Side-chain variants of a minibinder against Campylobacter acyl-CoA thioesterase

The target is an acyl-CoA thioesterase from Campylobacter.

Target sequence: MQEALIKTIAMPSDIDKEGKISAGWVSKQLDLAAGVAVKELTGQRSVTIAMNNIHFKEPILVGDYVLCFARITKLGKSSIKIQLHIDLKRLDTQGFSLKKEVISAEATFVSLDKNGKKIDLSLLDKEKQGCF

Starting binder sequence: MSEEFERRAFTLETYIIYRQFARQFRQFAEKAKREGDEKGFRMYSRFLARFLRKVAQFARALQ

The predicted pose of the binder on its target:
Amino acid sequence: MQEALIKTIAMPSDIDKEGKISAGWVSKQLDLAAGVAVKELTGQRSVTIAMNNIHFKEPILVGDYVLCFARITKLGKSSIKIQLHIDLKRLDTQGFSLKKEVISAEATFVSLDKNGKKIDLSLLDKEKQGCF
Amino acid sequence: MSEEFERRAFTLETYIIYRQFARQFRQFAEKAKREGDEKGFRMYSRFLARFLRKVAQFARALQ
């Protein structure tokens, strides 16, 4: 049921001088996915406060389809915690290979109003409190 | 989406993309050679060879 918020392909131009897809490139994809999830929740711009516990189980290769997933796990007064993971798809002649959760991480975001001030997330949750 | 539909779309899409990757690595290898970047030339040439093999493999799969 969960759908990837970022779907991309590791491109030839994304390799470093050693021919590898770097942790920096991966962190960018994770950050983008978290930003999409926060924007969908709050409708407001946001900033990344922290990215923690990034675990790399397998390398990403050029040509891999990189699927980034984000799930909001906690709402504080103005902070949003997000669980992140990456699945990879690699197609061969006999079908495709899906590698699940090859990378995982946690992020913390803060949503900001047009003046750059932290917003009170409890005001956004009022419309949804009937579901909890 | 059915798994079969997704698989067919990935196969064609991947074939097209791998052809583009081969062209890009060829350009990178040629640039590295012109600039005397021997390490880059060898690296990009290895990637080019890899993706040319993948293109041939997927071309057969699409027949």

All structures and effects on binding are computed predictions, presumably reasonable guesses but not measurements.

The first variant changes F to M at position 21 and M to R at position 43, and it greatly underperforms the starting binder in silico. Binder F21, in helix 1, lies against target I9, M11, P12, V62 and G63, while M43, in helix 2, meets target E18 and G19. The variant has no reliable bound structure, and neither change can be blamed alone. The starting binder remains the parent.

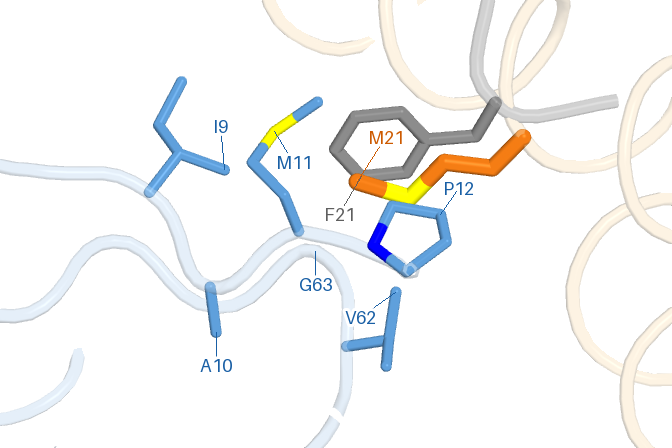
F to M at position 21 is shown by target M11, P12 and V62, with the old side chain gray, the new one orange and target residues blue. Each close-up shows one of several predicted models, with close polar atoms joined by dashes; the text counts only contacts that most of the models share.

Changing F to Y at position 10 also underperforms by a wide margin in silico. This helix 1 phenylalanine rests on target L91, and with tyrosine the binder cannot be confidently placed. The added hydroxyl may be costly to bury against a nonpolar surface.

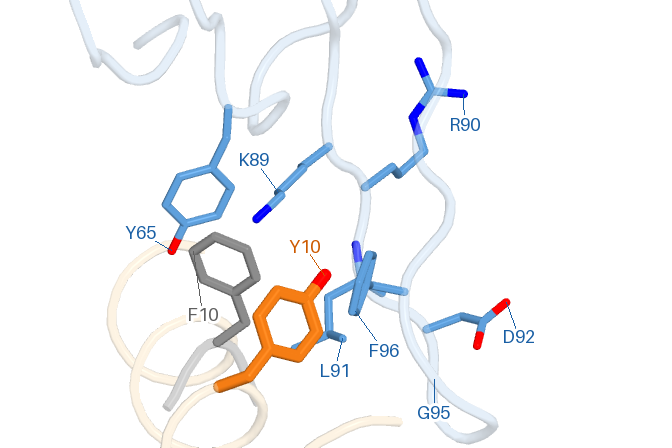
F to Y at position 10 is overlaid on the parent's pose near target Y65, L91 and F96.

With E to Y at position 13, the binder falls far below the parent in silico. The glutamate, in helix 1, only grazes target Y65, and the variant's placement is uncertain. So marginal a contact does not explain so large a loss.

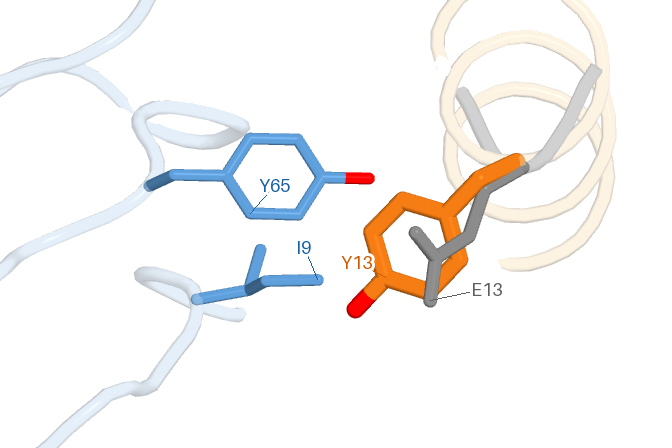
E to Y at position 13 is overlaid on the parent's pose beside target I9 and Y65.

A change of F to M at position 28 outperforms the parent in silico and is carried forward. Both side chains reach from helix 1 to target P12. Since the partner is unchanged, the gain may reflect a flexible, nonpolar chain fitting the proline better than a rigid ring does.

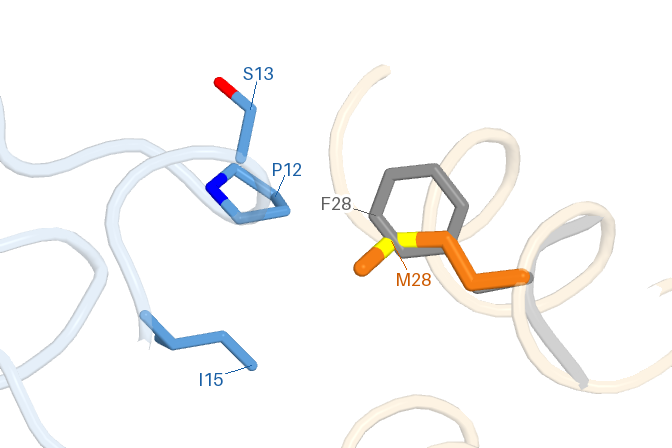
F to M at position 28 appears with target P12, S13 and I15.

Next, F to Y at position 47 outperforms in silico, giving a new parent. This helix 2 ring keeps its contacts with target I15 and G19, adds target V62, and forms a hydrogen bond to the G19 backbone. The hydroxyl probably helps because the target loop offers it a polar partner without displacing the ring.

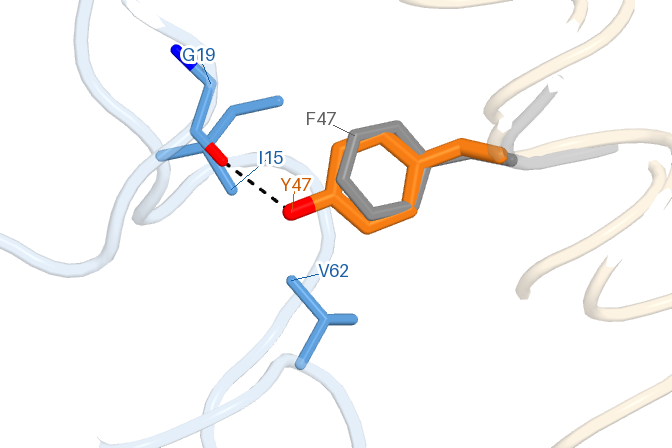
F to Y at position 47 is shown with target I15, G19 and V62.

The variant with K to N at position 39 performs about level with the parent in silico and is not kept. The helix 2 lysine forms a salt bridge with target E18, whereas asparagine finds no lasting partner. The bridge seems to contribute little, as is common when water competes for the charges.

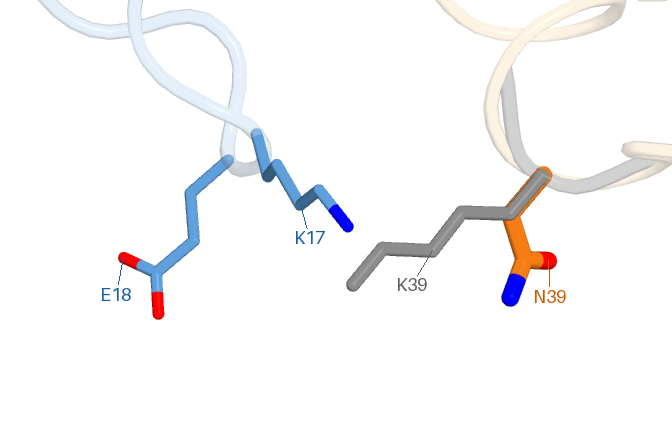
K to N at position 39 appears beside target K17 and E18.

Changing F to G at position 21 underperforms severely in silico. The parent's ring covers target M11, P12 and V62, and without it no dependable complex is predicted. Glycine removes the side chain and tends to destabilize helices, and either effect could contribute.

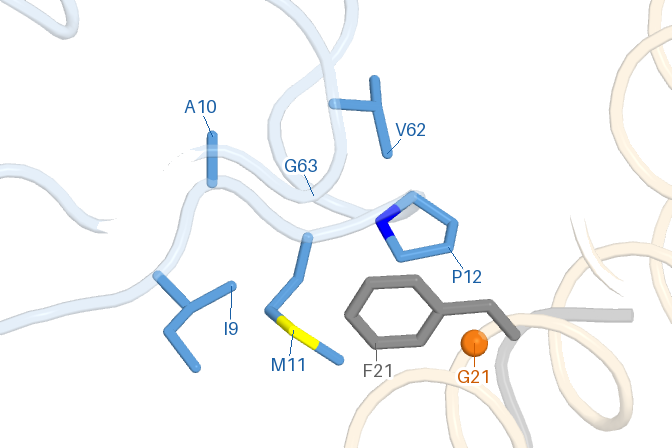
F to G at position 21 is shown among target I9, M11, P12 and V62.

Together, Y to L at position 18 and M to V at position 28 greatly underperform the parent in silico. In helix 1, Y18 brushes target L91 and M28 sits against target P12, but the variant has no well-defined binding mode. Losing the aromatic ring or shortening the methionine could be responsible, and the pair does not distinguish them.

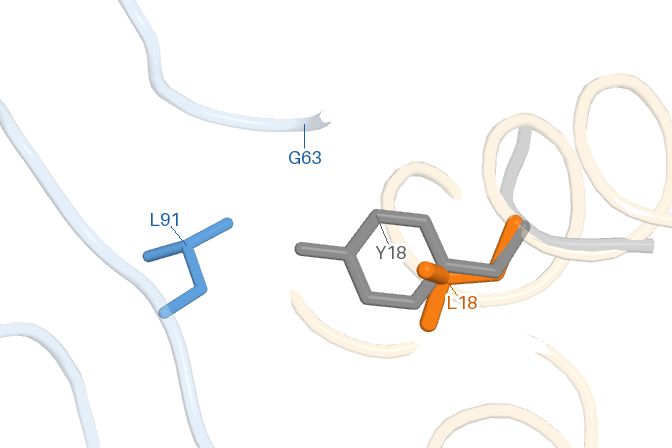
Y to L at position 18 is overlaid on the parent's pose near target G63 and L91.

For F to T at position 21, the result in silico is a large drop. The ring's contacts with target M11, P12 and V62 give way to an uncertain placement. Threonine is small and partly polar, and probably cannot span this hydrophobic patch.

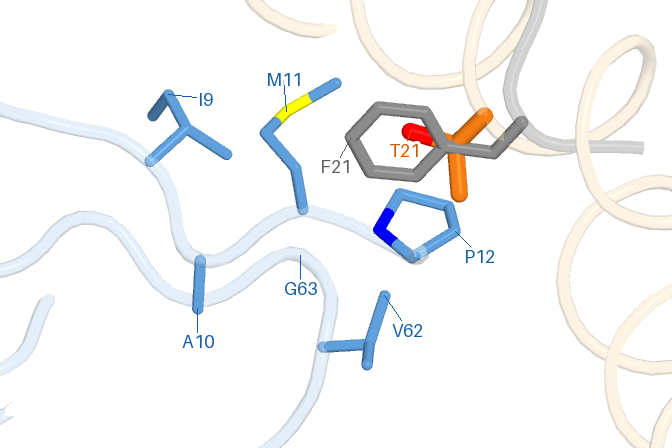
F to T at position 21 appears with target I9, M11, P12 and V62.

A variant carrying M to H at position 43 strongly underperforms in silico. Methionine lies along the target loop at K17, E18 and G19, while histidine yields no trustworthy complex. A rigid, polar ring may follow this loop less well than a pliable chain.

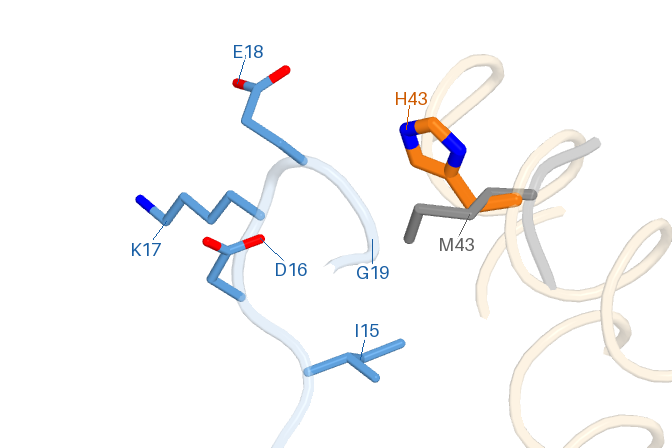
M to H at position 43 is shown beside target K17, E18 and G19.

Changing F to E at position 25 leaves the binder far behind the parent in silico. The helix 1 phenylalanine contacts target P12 and V62, and the variant cannot be placed reliably. Burying a carboxylate against these nonpolar residues would likely strip away its water with nothing in return.

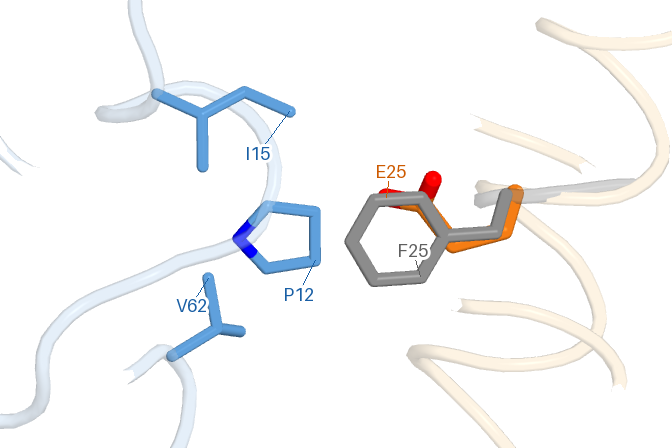
F to E at position 25 is overlaid on the parent's pose by target P12, I15 and V62.

With M to L at position 28, the variant underperforms in silico. Leucine still meets target P12, and binder F10 gains a contact with target G95, so the contacts alone do not explain the decline. The branched side chain may fit the proline less closely.

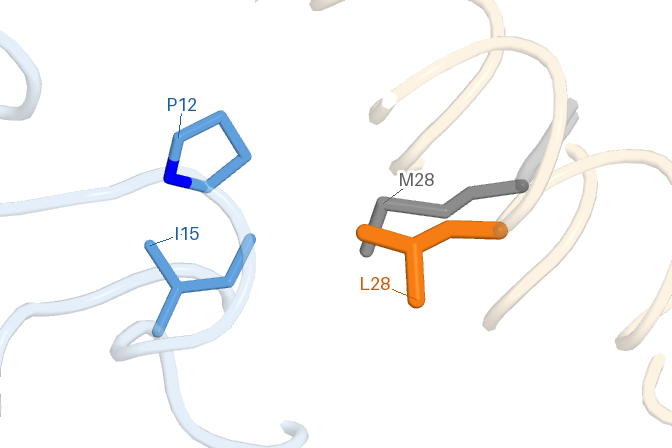
M to L at position 28 appears next to target P12 and I15.

The change of F to N at position 58 underperforms heavily in silico. Near the end of helix 2, phenylalanine leans on target D92 and T93, whereas asparagine only skims target L91. Binder M43 also loses target K17 and E18, suggesting that a small polar residue here loosens more than its own surroundings.

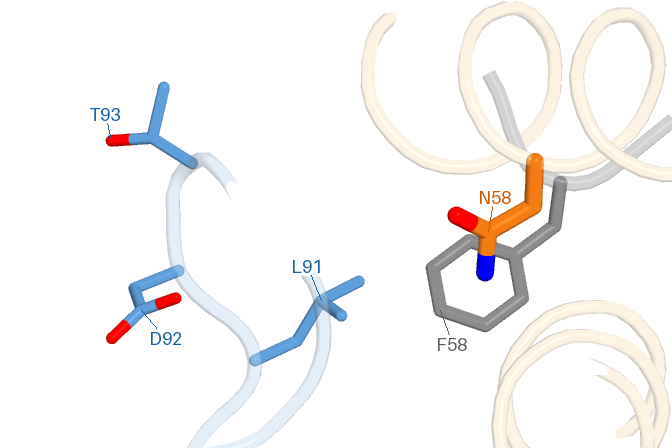
F to N at position 58 is shown with target L91, D92 and T93.

Changing M to I at position 28 underperforms the parent by a large margin in silico. Methionine's packing against target P12 dwindles to a faint touch. Isoleucine branches next to the backbone, which may limit its reach and suit the helix less well.

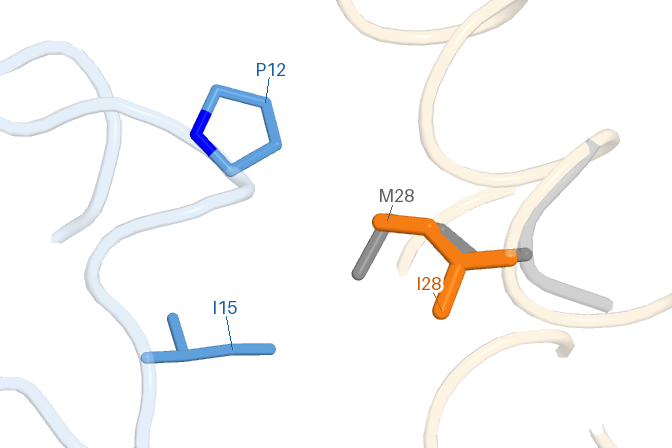
M to I at position 28 is drawn beside target P12 and I15.

Combining F to N at position 21 with Q to M at position 24 greatly underperforms in silico. Both original residues touch target P12, with F21 also covering target M11 and V62, and the variant lacks a credible bound arrangement. The single changes at position 21 suggest that losing the ring could suffice, but the effect of M24 is unresolved.

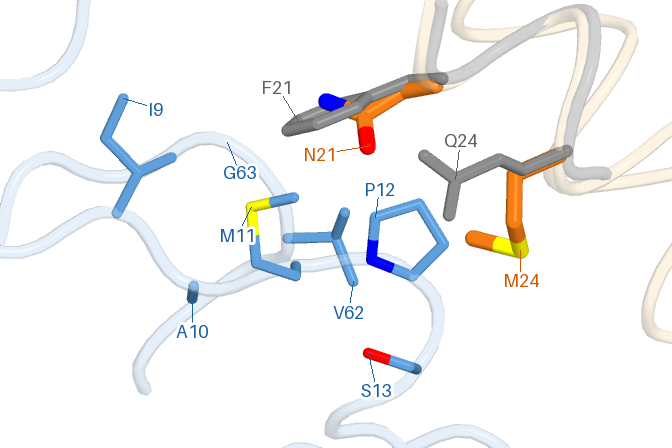
F to N at position 21 and Q to M at position 24 are overlaid on the parent's pose near target M11, P12 and V62.

Pairing F to E at position 5 with R to M at position 7 outperforms the parent in silico, and both changes are kept. Neither helix 1 position holds a persistent target contact, before or after. Elsewhere, binder F10 gains target K89, and binder T14 packs against and hydrogen bonds to target Y65. Binder M43 loses target K17, and binder F58 leaves target D92 and T93. The benefit seems indirect, perhaps a shift in how the helices sit, and cannot be assigned to either change.

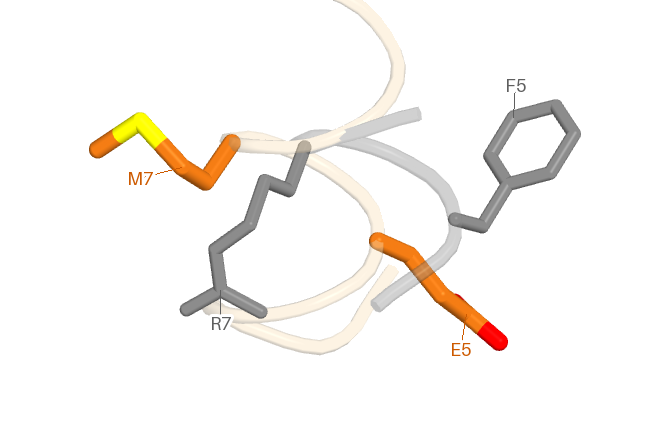
F to E at position 5 and R to M at position 7 are shown, with no target residue near enough to draw.

On this parent, F to L at position 58 outperforms by a wide margin in silico and is carried forward. Both side chains contact target L91 and F96, and binder F10 loses target K89, so the contacts do not account for the gain. Leucine may nest more easily than phenylalanine while keeping the hydrophobic character that asparagine lacks.

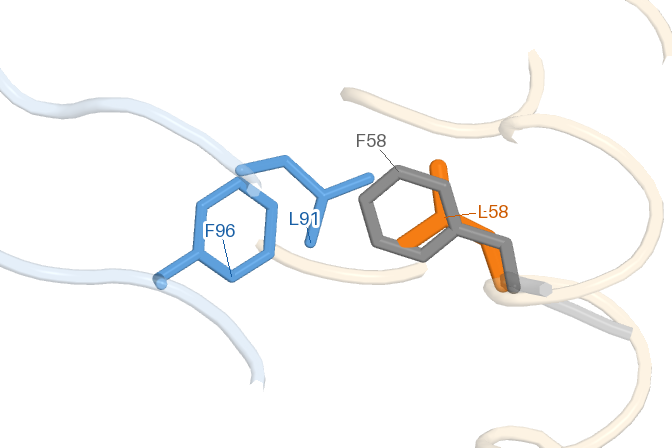
F to L at position 58 appears with target L91 and F96.

A variant with T to F at position 14 and F to V at position 51 underperforms in silico. In helix 1, F14 keeps target Y65 and F96 and adds target I9, but gives up threonine's hydrogen bond to Y65. In helix 2, V51 no longer reaches target V62 and G63. Binder Y18 also loses target L91. These losses plausibly outweigh the added packing, though neither change is tested alone.

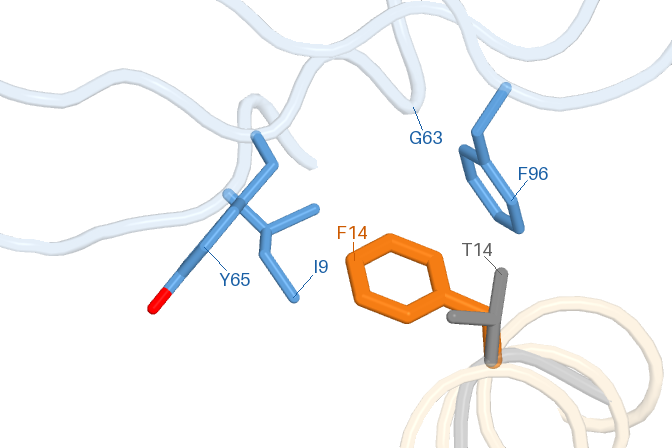
T to F at position 14 is shown among target I9, G63, Y65 and F96.

Changing F to Y at position 21 roughly matches the parent in silico and is not adopted. Tyrosine retains target I9, M11, P12 and V62, loses G63, and hydrogen bonds to the backbone of target A10. Binder I17 also gains target I9. The ring appears to be what matters, and the new bond may only repay the cost of burying the hydroxyl.

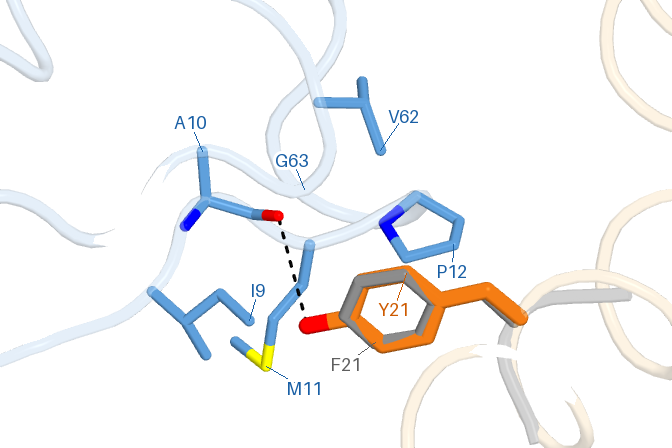
F to Y at position 21 appears with target I9, A10, M11, P12 and V62.

The best design overall carries F to E at position 5, R to M at position 7, F to M at position 28, F to Y at position 47 and F to L at position 58. It far outperforms the starting binder in silico, and its interface is predicted with confidence.

Final binder sequence: MSEEEEMRAFTLETYIIYRQFARQFRQMAEKAKREGDEKGFRMYSRYLARFLRKVAQLARALQ

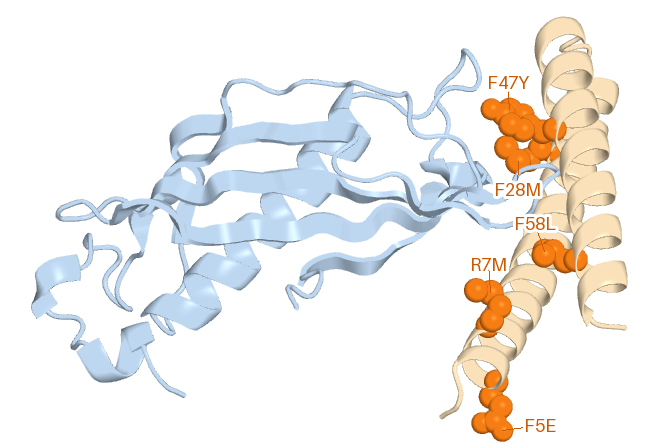
The final complex is shown with the target pale blue, the binder pale orange and the side chains that differ from the start as orange spheres.

The predictions favor a binder that covers two largely nonpolar target patches. Around target M11, P12 and V62, they call for an aromatic ring at binder position 21, either F or Y, supported by Q24, F25 and F51. Methionine is the best residue tried at position 28, although it is not among the final design's main contacts. Nearby, binder Y44 meets target I15 and a flexible M43 meets target G19. At the second patch, around target Y65, L91 and F96, the favored binder residues are nonpolar F10 and L58.

Hydrogen bonds, mostly to the target backbone, complete the modelled interface: binder Y47 to target G19, Y18 to G63, K54 to L91, Q57 to D92 and T14 to Y65. Only the Y47 bond has support from a single change. Away from the interface, binder E5 and M7 are favored as a pair.

The predictions disfavor small residues at binder position 21, glutamate at 25, branched side chains at 28, histidine at 43, asparagine at 58 and tyrosine at 10 or 13. They favor an added hydroxyl only selectively, since the same change of F to Y helps at position 47, is neutral at 21 and is strongly penalized at 10.